# Designing a minibinder for a Staphylococcus aureus FIVAR domain-containing protein

The target is a FIVAR domain-containing protein from Staphylococcus aureus.

Target sequence: KAQVTSAGRVSAANGVEHTATELNTAMTALKRAIADKAETKASGNYVNVDANKRQAYDEKVTAAENIVSGTPTPTLTPSDVTNAETQVTNAKTQLNGNHNLEVAKQ

Starting binder: DEDAKALAKAKAIYMKLLEQYVKALEKKKAELAAEGKSGEEIESVEDHIKEIKELFSQQIKKDEELINN

Computed backbone of the complex, before any changes:
């Protein structure tokens, strides 16, 4: 049962290092993705966007903040962190309130 | 030697993240005490700190077992 070869131990060590590094990188990216929350919420794109898109952004930011604060418990799965970052970024790109305002003026 | 470096790097990352969470919870505990909150609320935060420490300890032990087994 102890069949780990030298090559197998190198592969396991690389995987352990990669997972921890990936988590660190993902957490940094998530923190960066929510860093402009106050600016975003003050923007015309947020204020004048459809309510469902505004709510979606708010929900994704809250989920991201929970991950960053370790609430209810820390997330140690890098893909969960990167998914949360992507969801924030995608929801932010849906904030098209300036377009809504321009169309209403027509 | 490369195995030891990889494990040490992973442990450093997890310990840094753990330290950040514990520091935030210790600050929350101090704020609750300053607000005159109940001993049960403070004990709940202390229990949470213990749970988080155990979570990270288990992750590090898991990584050690993967490398050594």
């Amino acid at each position: 049962k102890a069949q780990v070869t030298s090559a197998g131990r190198v592969s396991a060590a690389n995987g352990v290092e990669h997972t921890a590094t990936e988590l660190n990188t993902a957490m940094t990216a998530l923190k960066r993705a929510i860093a402009d929350k106050a600016e975003t919420k003050a923007s015309g794109n947020y204020v004048n966007v459809d309510a469902n898109k505004r709510q979606a952004y708010d929900e994704k930011v809250t989920a991201a903040e929970n991950i960053v604060s370790g609430t209810p418990t820390p997330t140690l799965t890098p893909s969960d962190v990167t998914n949360a970052e992507t969801q924030v970024t995608n929801a932010k790109t849906q904030l098209n309130g300036n377009h809504n305002l321009e169309v209403a003026k027509q | 030697d490369e195995d030891a470096k990889a494990l040490a790097k992973a442990k450093a990352i997890y310990m840094k993240l753990l330290e950040q969470y514990v520091k935030a919870l210790e600050k929350k505990k101090a704020e609750l005490a300053a607000e005159g909150k109940s001993g049960e609320e403070i004990e709940s935060v202390e229990d949470h700190i213990k749970e988080i420490k155990e979570l990270f300890s288990q992750q590090i032990k898991k990584d050690e077992e993967l490398i050594n087994n």

All structures here are computer models, and the effects on binding are predicted from them, not measured.

## 1. Positions 13 and 21

What happens when the starting binder, the first parent, takes I to Y at position 13 and Y to L at position 21?

Predicted binding is far weaker. The parent's I13 touches target A20 and N24, while its Y21 meets target S69, G70 and P74 and hydrogen-bonds to the backbone of target I67. The variant cannot be placed reliably, so crowding at position 13 is only a possibility.

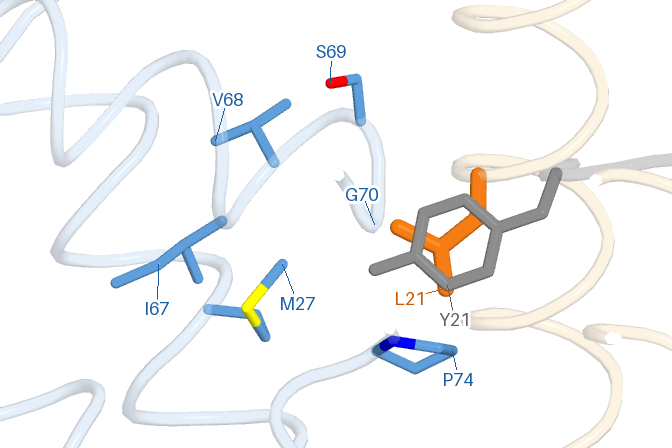
Y to L at position 21, with the old side chain gray, the new one orange and target residues, including I67, S69 and P74, blue. The close-ups each come from a single predicted structure, whose polar contacts are dashed; the description keeps to bonds found in a majority of the models.

## 2. Positions 10 and 17

How does the binder fare with A to P at position 10 and L to A at position 17?

The pair is predicted to be very harmful, leaving no dependable bound structure. Binder A10 sits against target V16, and binder L17 grazes target L23 and M27. Proline may distort the first helix, while alanine removes hydrophobic surface.

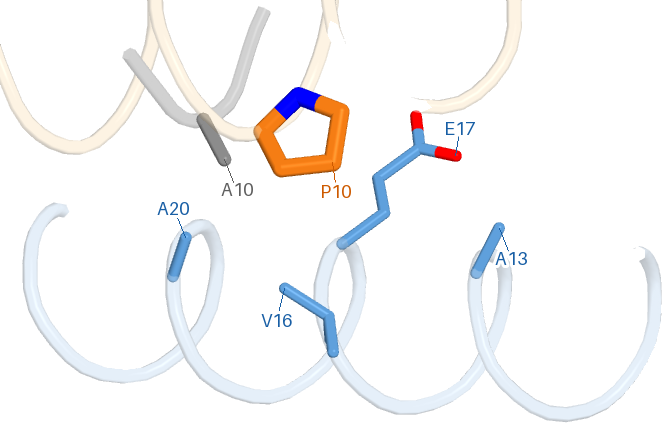
A to P at position 10, beside target A13, V16, E17 and A20.

## 3. Positions 9 and 67

What follows from K to Q at position 9 and I to E at position 67?

These mutations are predicted to impair binding greatly, and the variant's placement is uncertain. Glutamine cannot keep the salt bridge from binder K9 to target E17. Glutamate puts a charge where binder I67 meets nonpolar target A13 and V16. Either could be costly.

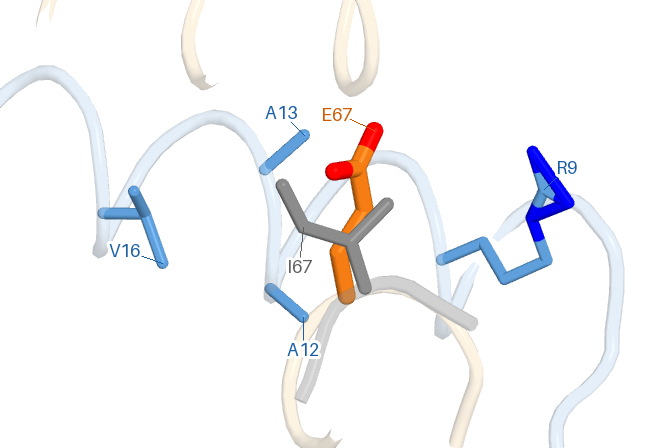
I to E at position 67, overlaid on the parent's pose near target A13 and V16.

## 4. Positions 24 and 59

What is the effect of A to I at position 24 with Q to R at position 59?

Predicted binding is stronger, and this variant becomes the parent. Binder A24 has no lasting contact, whereas isoleucine reaches from the first helix to target S69. On the second helix, arginine touches target L76 as glutamine does. The added reach at position 24 is a plausible, though unisolated, cause.

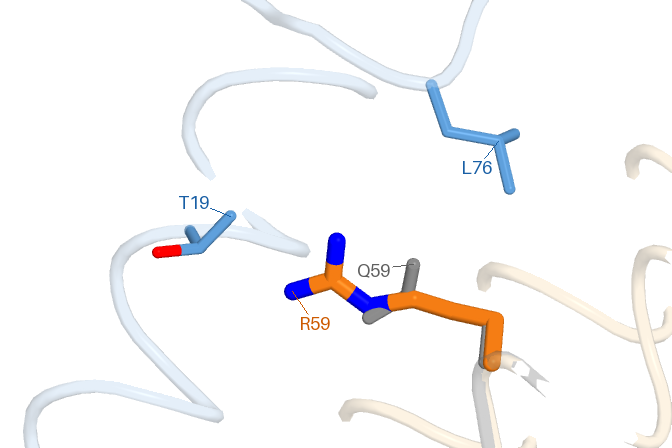
Q to R at position 59, with target T19 and L76.

## 5. Positions 21 and 24

How does the new parent respond to Y to W at position 21 and I to A at position 24?

The combination is predicted to be harmful. Tryptophan adds contact with target M27 and moves the backbone hydrogen bond from target I67 to V68, while binder I13 gains target T21. However, alanine gives up target S69, and binder F56 loses target P74. These losses may outweigh the gains.

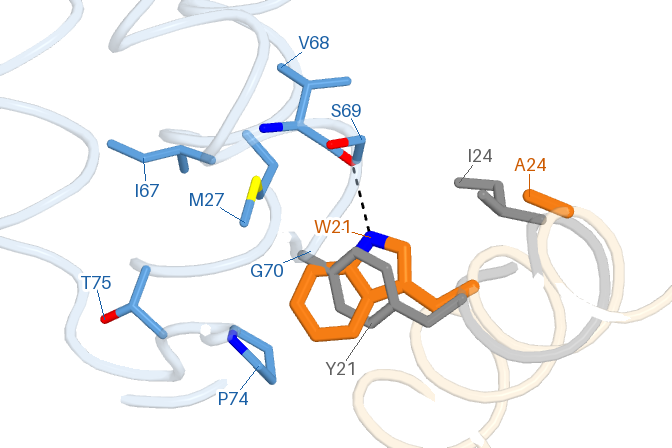
Y to W at position 21 and I to A at position 24, near target M27, V68, S69 and P74.

## 6. Positions 10 and 67

What do A to E at position 10 and I to L at position 67 do?

They are predicted to impair binding severely, with no trustworthy pose emerging. Binder A10 lies close to target V16 and A20, a nonpolar spot that probably suits a larger, charged residue poorly. Leucine's different branching could also alter the fit at target A13 and V16.

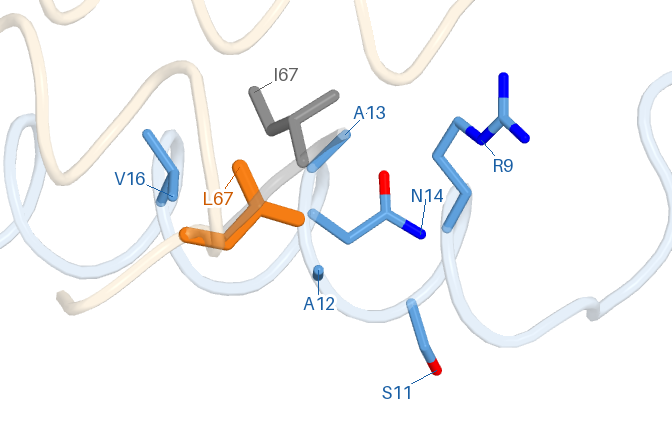
I to L at position 67, overlaid on the parent's pose beside target A12, A13 and V16.

## 7. Positions 3 and 55

Which way does binding move with D to E at position 3 and L to W at position 55?

Predicted binding is weaker. Glutamate adds contact with target V10, and binder L17 and I24 also gain contacts. Tryptophan keeps target L76 but loses P74, while binder R59 leaves target L76 and binder Y14 leaves target L23. The bulky ring may unsettle the fit against the target's loop.

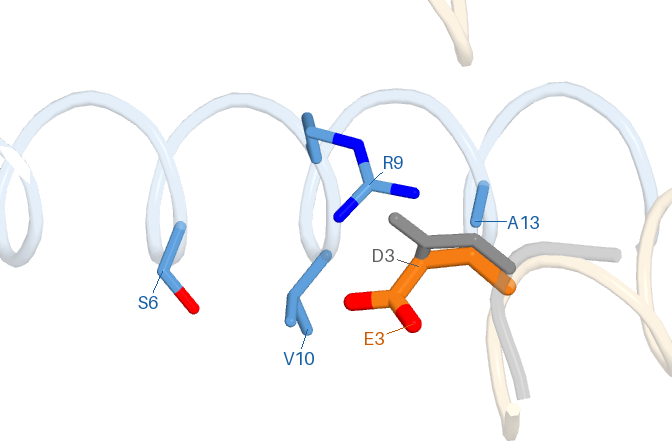
D to E at position 3, facing target R9, V10 and A13.

## 8. Positions 24 and 63

What comes of I to A at position 24 and D to E at position 63?

This pair is predicted to be highly harmful. In the parent, I24 meets target S69 and D63 meets target V16. Shortening one side chain and lengthening the other could disturb both sites, but the modelled complex is too uncertain to tell.

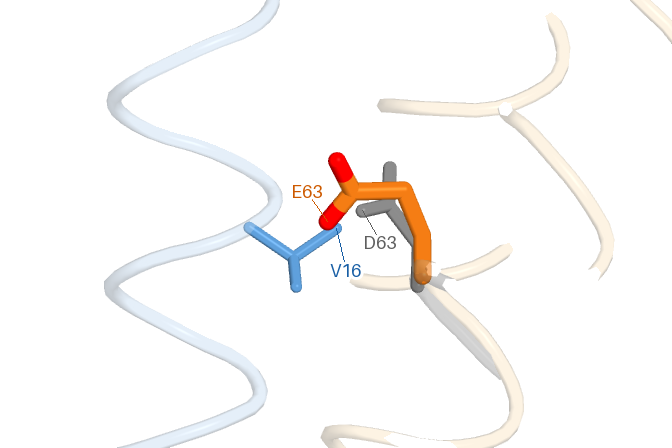
D to E at position 63, next to target V16.

## 9. Positions 24 and 67

What if I to A at position 24 comes with I to L at position 67?

Predicted binding is much weaker. Alanine no longer reaches target S69. Leucine keeps target A13 and V16 and adds A12, yet binder D3 loses target A13 and binder A6 loses target E17. Leucine may be nudging the neighbouring helix away.

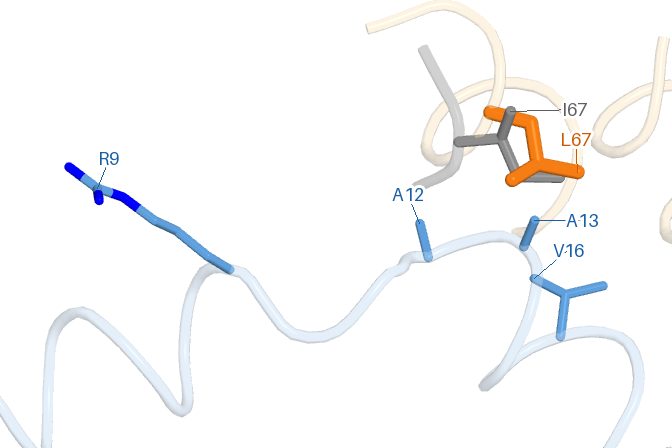
I to L at position 67, among target R9, A12, A13 and V16.

## 10. Positions 2 and 9

How do E to F at position 2 and K to S at position 9 affect the binder?

Together they are predicted to impair binding. Phenylalanine makes a new contact with target V10, but binder D3 loses target R9. Serine still touches target E17 without lysine's salt bridge, which suggests that charge matters there.

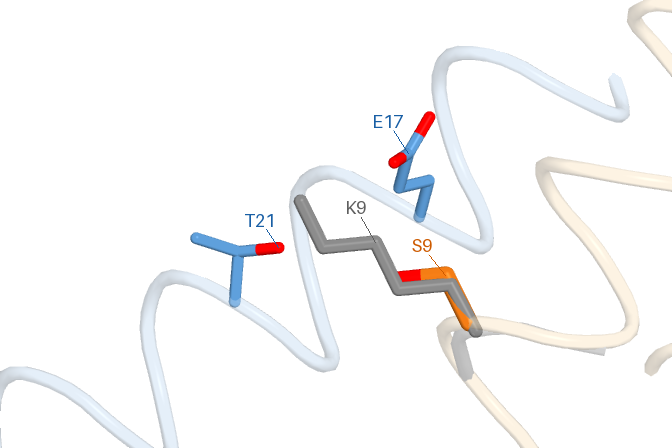
K to S at position 9, opposite target E17 and T21.

## 11. Positions 24 and 67

What results from I to L at position 24 and I to L at position 67?

The swaps are predicted to be harmful. Binder L24 retains target S69 and binder L67 adds target A12, but binder A6 again loses target E17. The setback is smaller than in variant 9, which differs only by alanine at position 24, so a longer side chain appears preferable there.

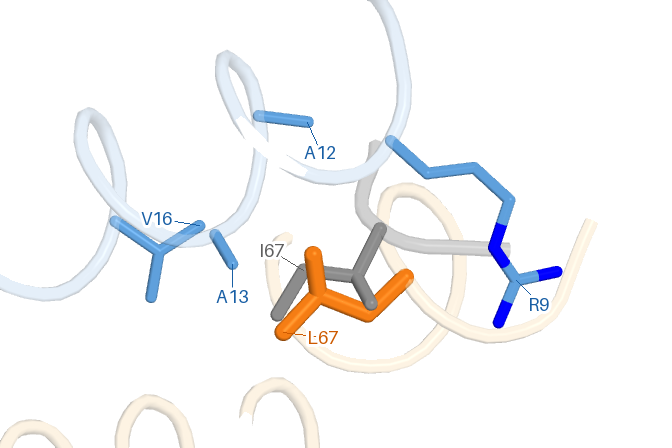
I to L at position 67, shown with target R9, A12, A13 and V16.

## 12. Positions 10 and 48

Where do A to E at position 10 and H to L at position 48 lead?

They lead to far weaker predicted binding and an unreliable pose. Glutamate again brings charge near target V16 and A20, and leucine cannot replace the hydrogen bond from binder H48 to the backbone of target P72. Both may contribute.

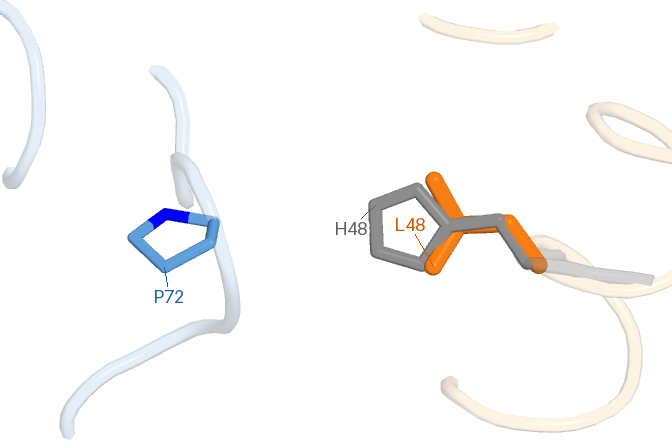
H to L at position 48, overlaid on the parent's pose by target P72.

## 13. Positions 55 and 67

What happens with L to V at position 55 and I to V at position 67?

The mutations are predicted to be helpful, and both are carried forward. Binder V55 still meets target P74 and L76, and binder V67 still meets target A13 and V16. Binder I13, L17 and Y21 gain target T21, L23 and M27, respectively, although binder D3 loses target R9. Smaller side chains on the second helix may let the first settle closer.

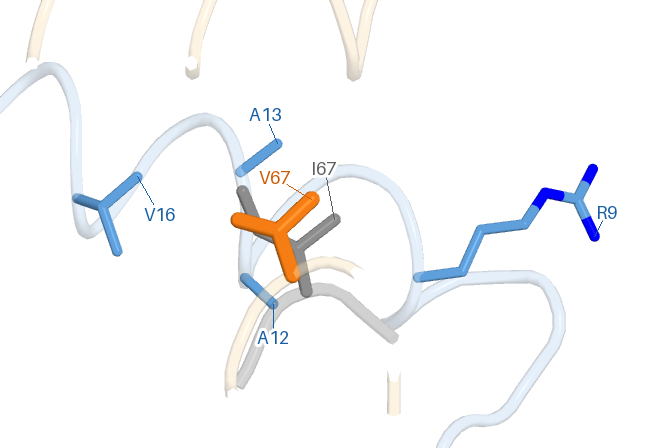
I to V at position 67, against target R9, A12, A13 and V16.

## 14. Positions 3 and 21

How does this parent take D to A at position 3 and Y to T at position 21?

The pair is predicted to improve binding, making this variant the parent. Position 3 trades target A13 for R9 and V10. Threonine keeps only target S69, giving up tyrosine's broad contact and backbone hydrogen bond. Meanwhile, binder D1 forms a salt bridge with target R9, and binder L17 and I52 reach target N24 and G70, respectively. These gains may more than repay the lost ring.

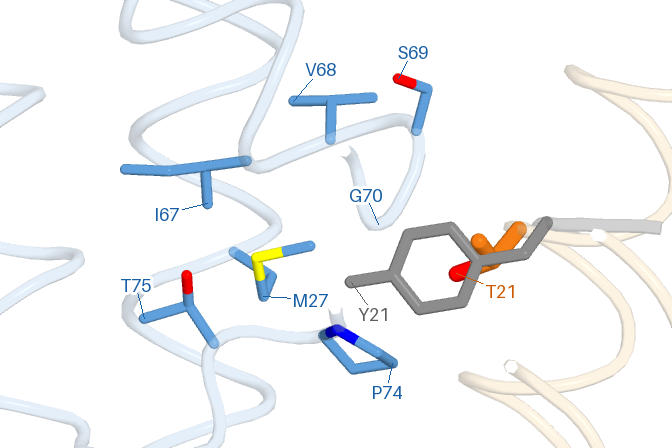
Y to T at position 21, near target M27, I67, S69 and P74.

## 15. Positions 9 and 59

What is the outcome of K to R at position 9 and R to A at position 59?

Predicted binding is about the same, so the parent stays. Arginine preserves the salt bridge to target E17, which binder A10 now also touches. Alanine only brushes target L76, hinting that a long side chain at position 59 is dispensable.

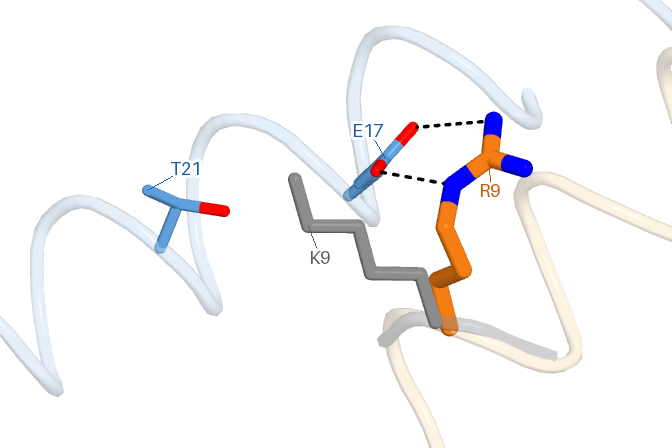
K to R at position 9, alongside target E17 and T21.

## 16. Positions 7 and 67

How do L to T at position 7 and V to I at position 67 compare with the parent?

They are predicted to be harmless but bring no gain, and neither is kept. Position 7 is marginal to the interface with either residue. Isoleucine adds target R9 and V16 to valine's contacts with target A12 and A13. The contacts do not explain why this brings no benefit.

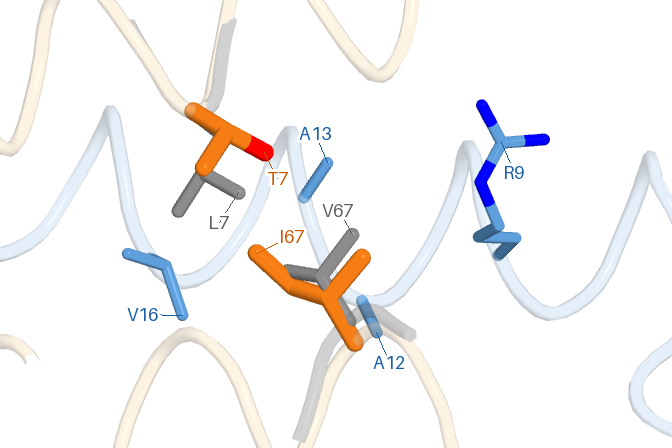
V to I at position 67 and L to T at position 7, with target R9, A12, A13 and V16.

## What the predictions favor

The best design is variant 14, with far stronger predicted binding than the start. It carries A3, T21, I24, V55, R59 and V67 in place of the original residues.

Final binder: DEAAKALAKAKAIYMKLLEQTVKILEKKKAELAAEGKSGEEIESVEDHIKEIKEVFSQRIKKDEELVNN

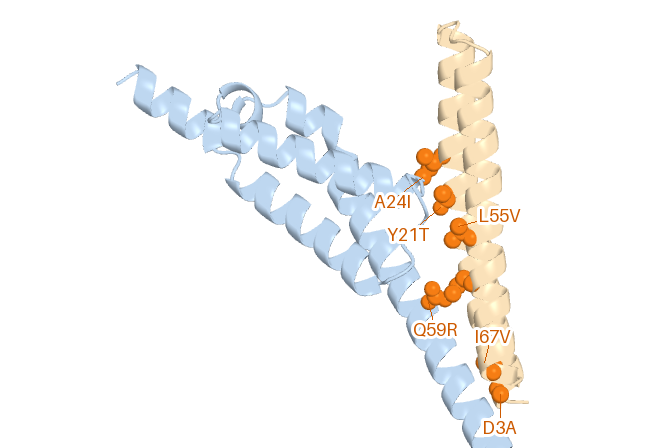
The final complex, with the target pale blue, the binder pale orange and side chains that differ from the start as orange spheres.

Along the target's helical face, the predictions favor a mostly nonpolar binder surface. Small A6 and A10 lie against target A13, V16 and E17, while larger I13, Y14 and L17 cover the target from A20 to M27. Complementary charges flank this surface: lysine or arginine at binder position 9 for target E17, and binder D1 for target R9. Valine or isoleucine suits position 67, with binder D63 nearby on target V16.

Around the target's loop, the predictions favor isoleucine at position 24 to reach target V68 and S69, and accept compact threonine at position 21. Binder H48 supplies hydrogen bonds to the loop's backbone, and hydrophobic binder I52, V55 and F56 cover target P74 and L76.

The predictions argue against proline or glutamate at binder position 10, an uncharged residue at 9, alanine at 24, and leucine or glutamate at 67. Bulky aromatics at 13 and 55, tryptophan at 21, leucine at 48 and glutamate at 63 also appear only in variants with weaker predicted binding. Because the mutations come in pairs, most of these single-position preferences are inferences.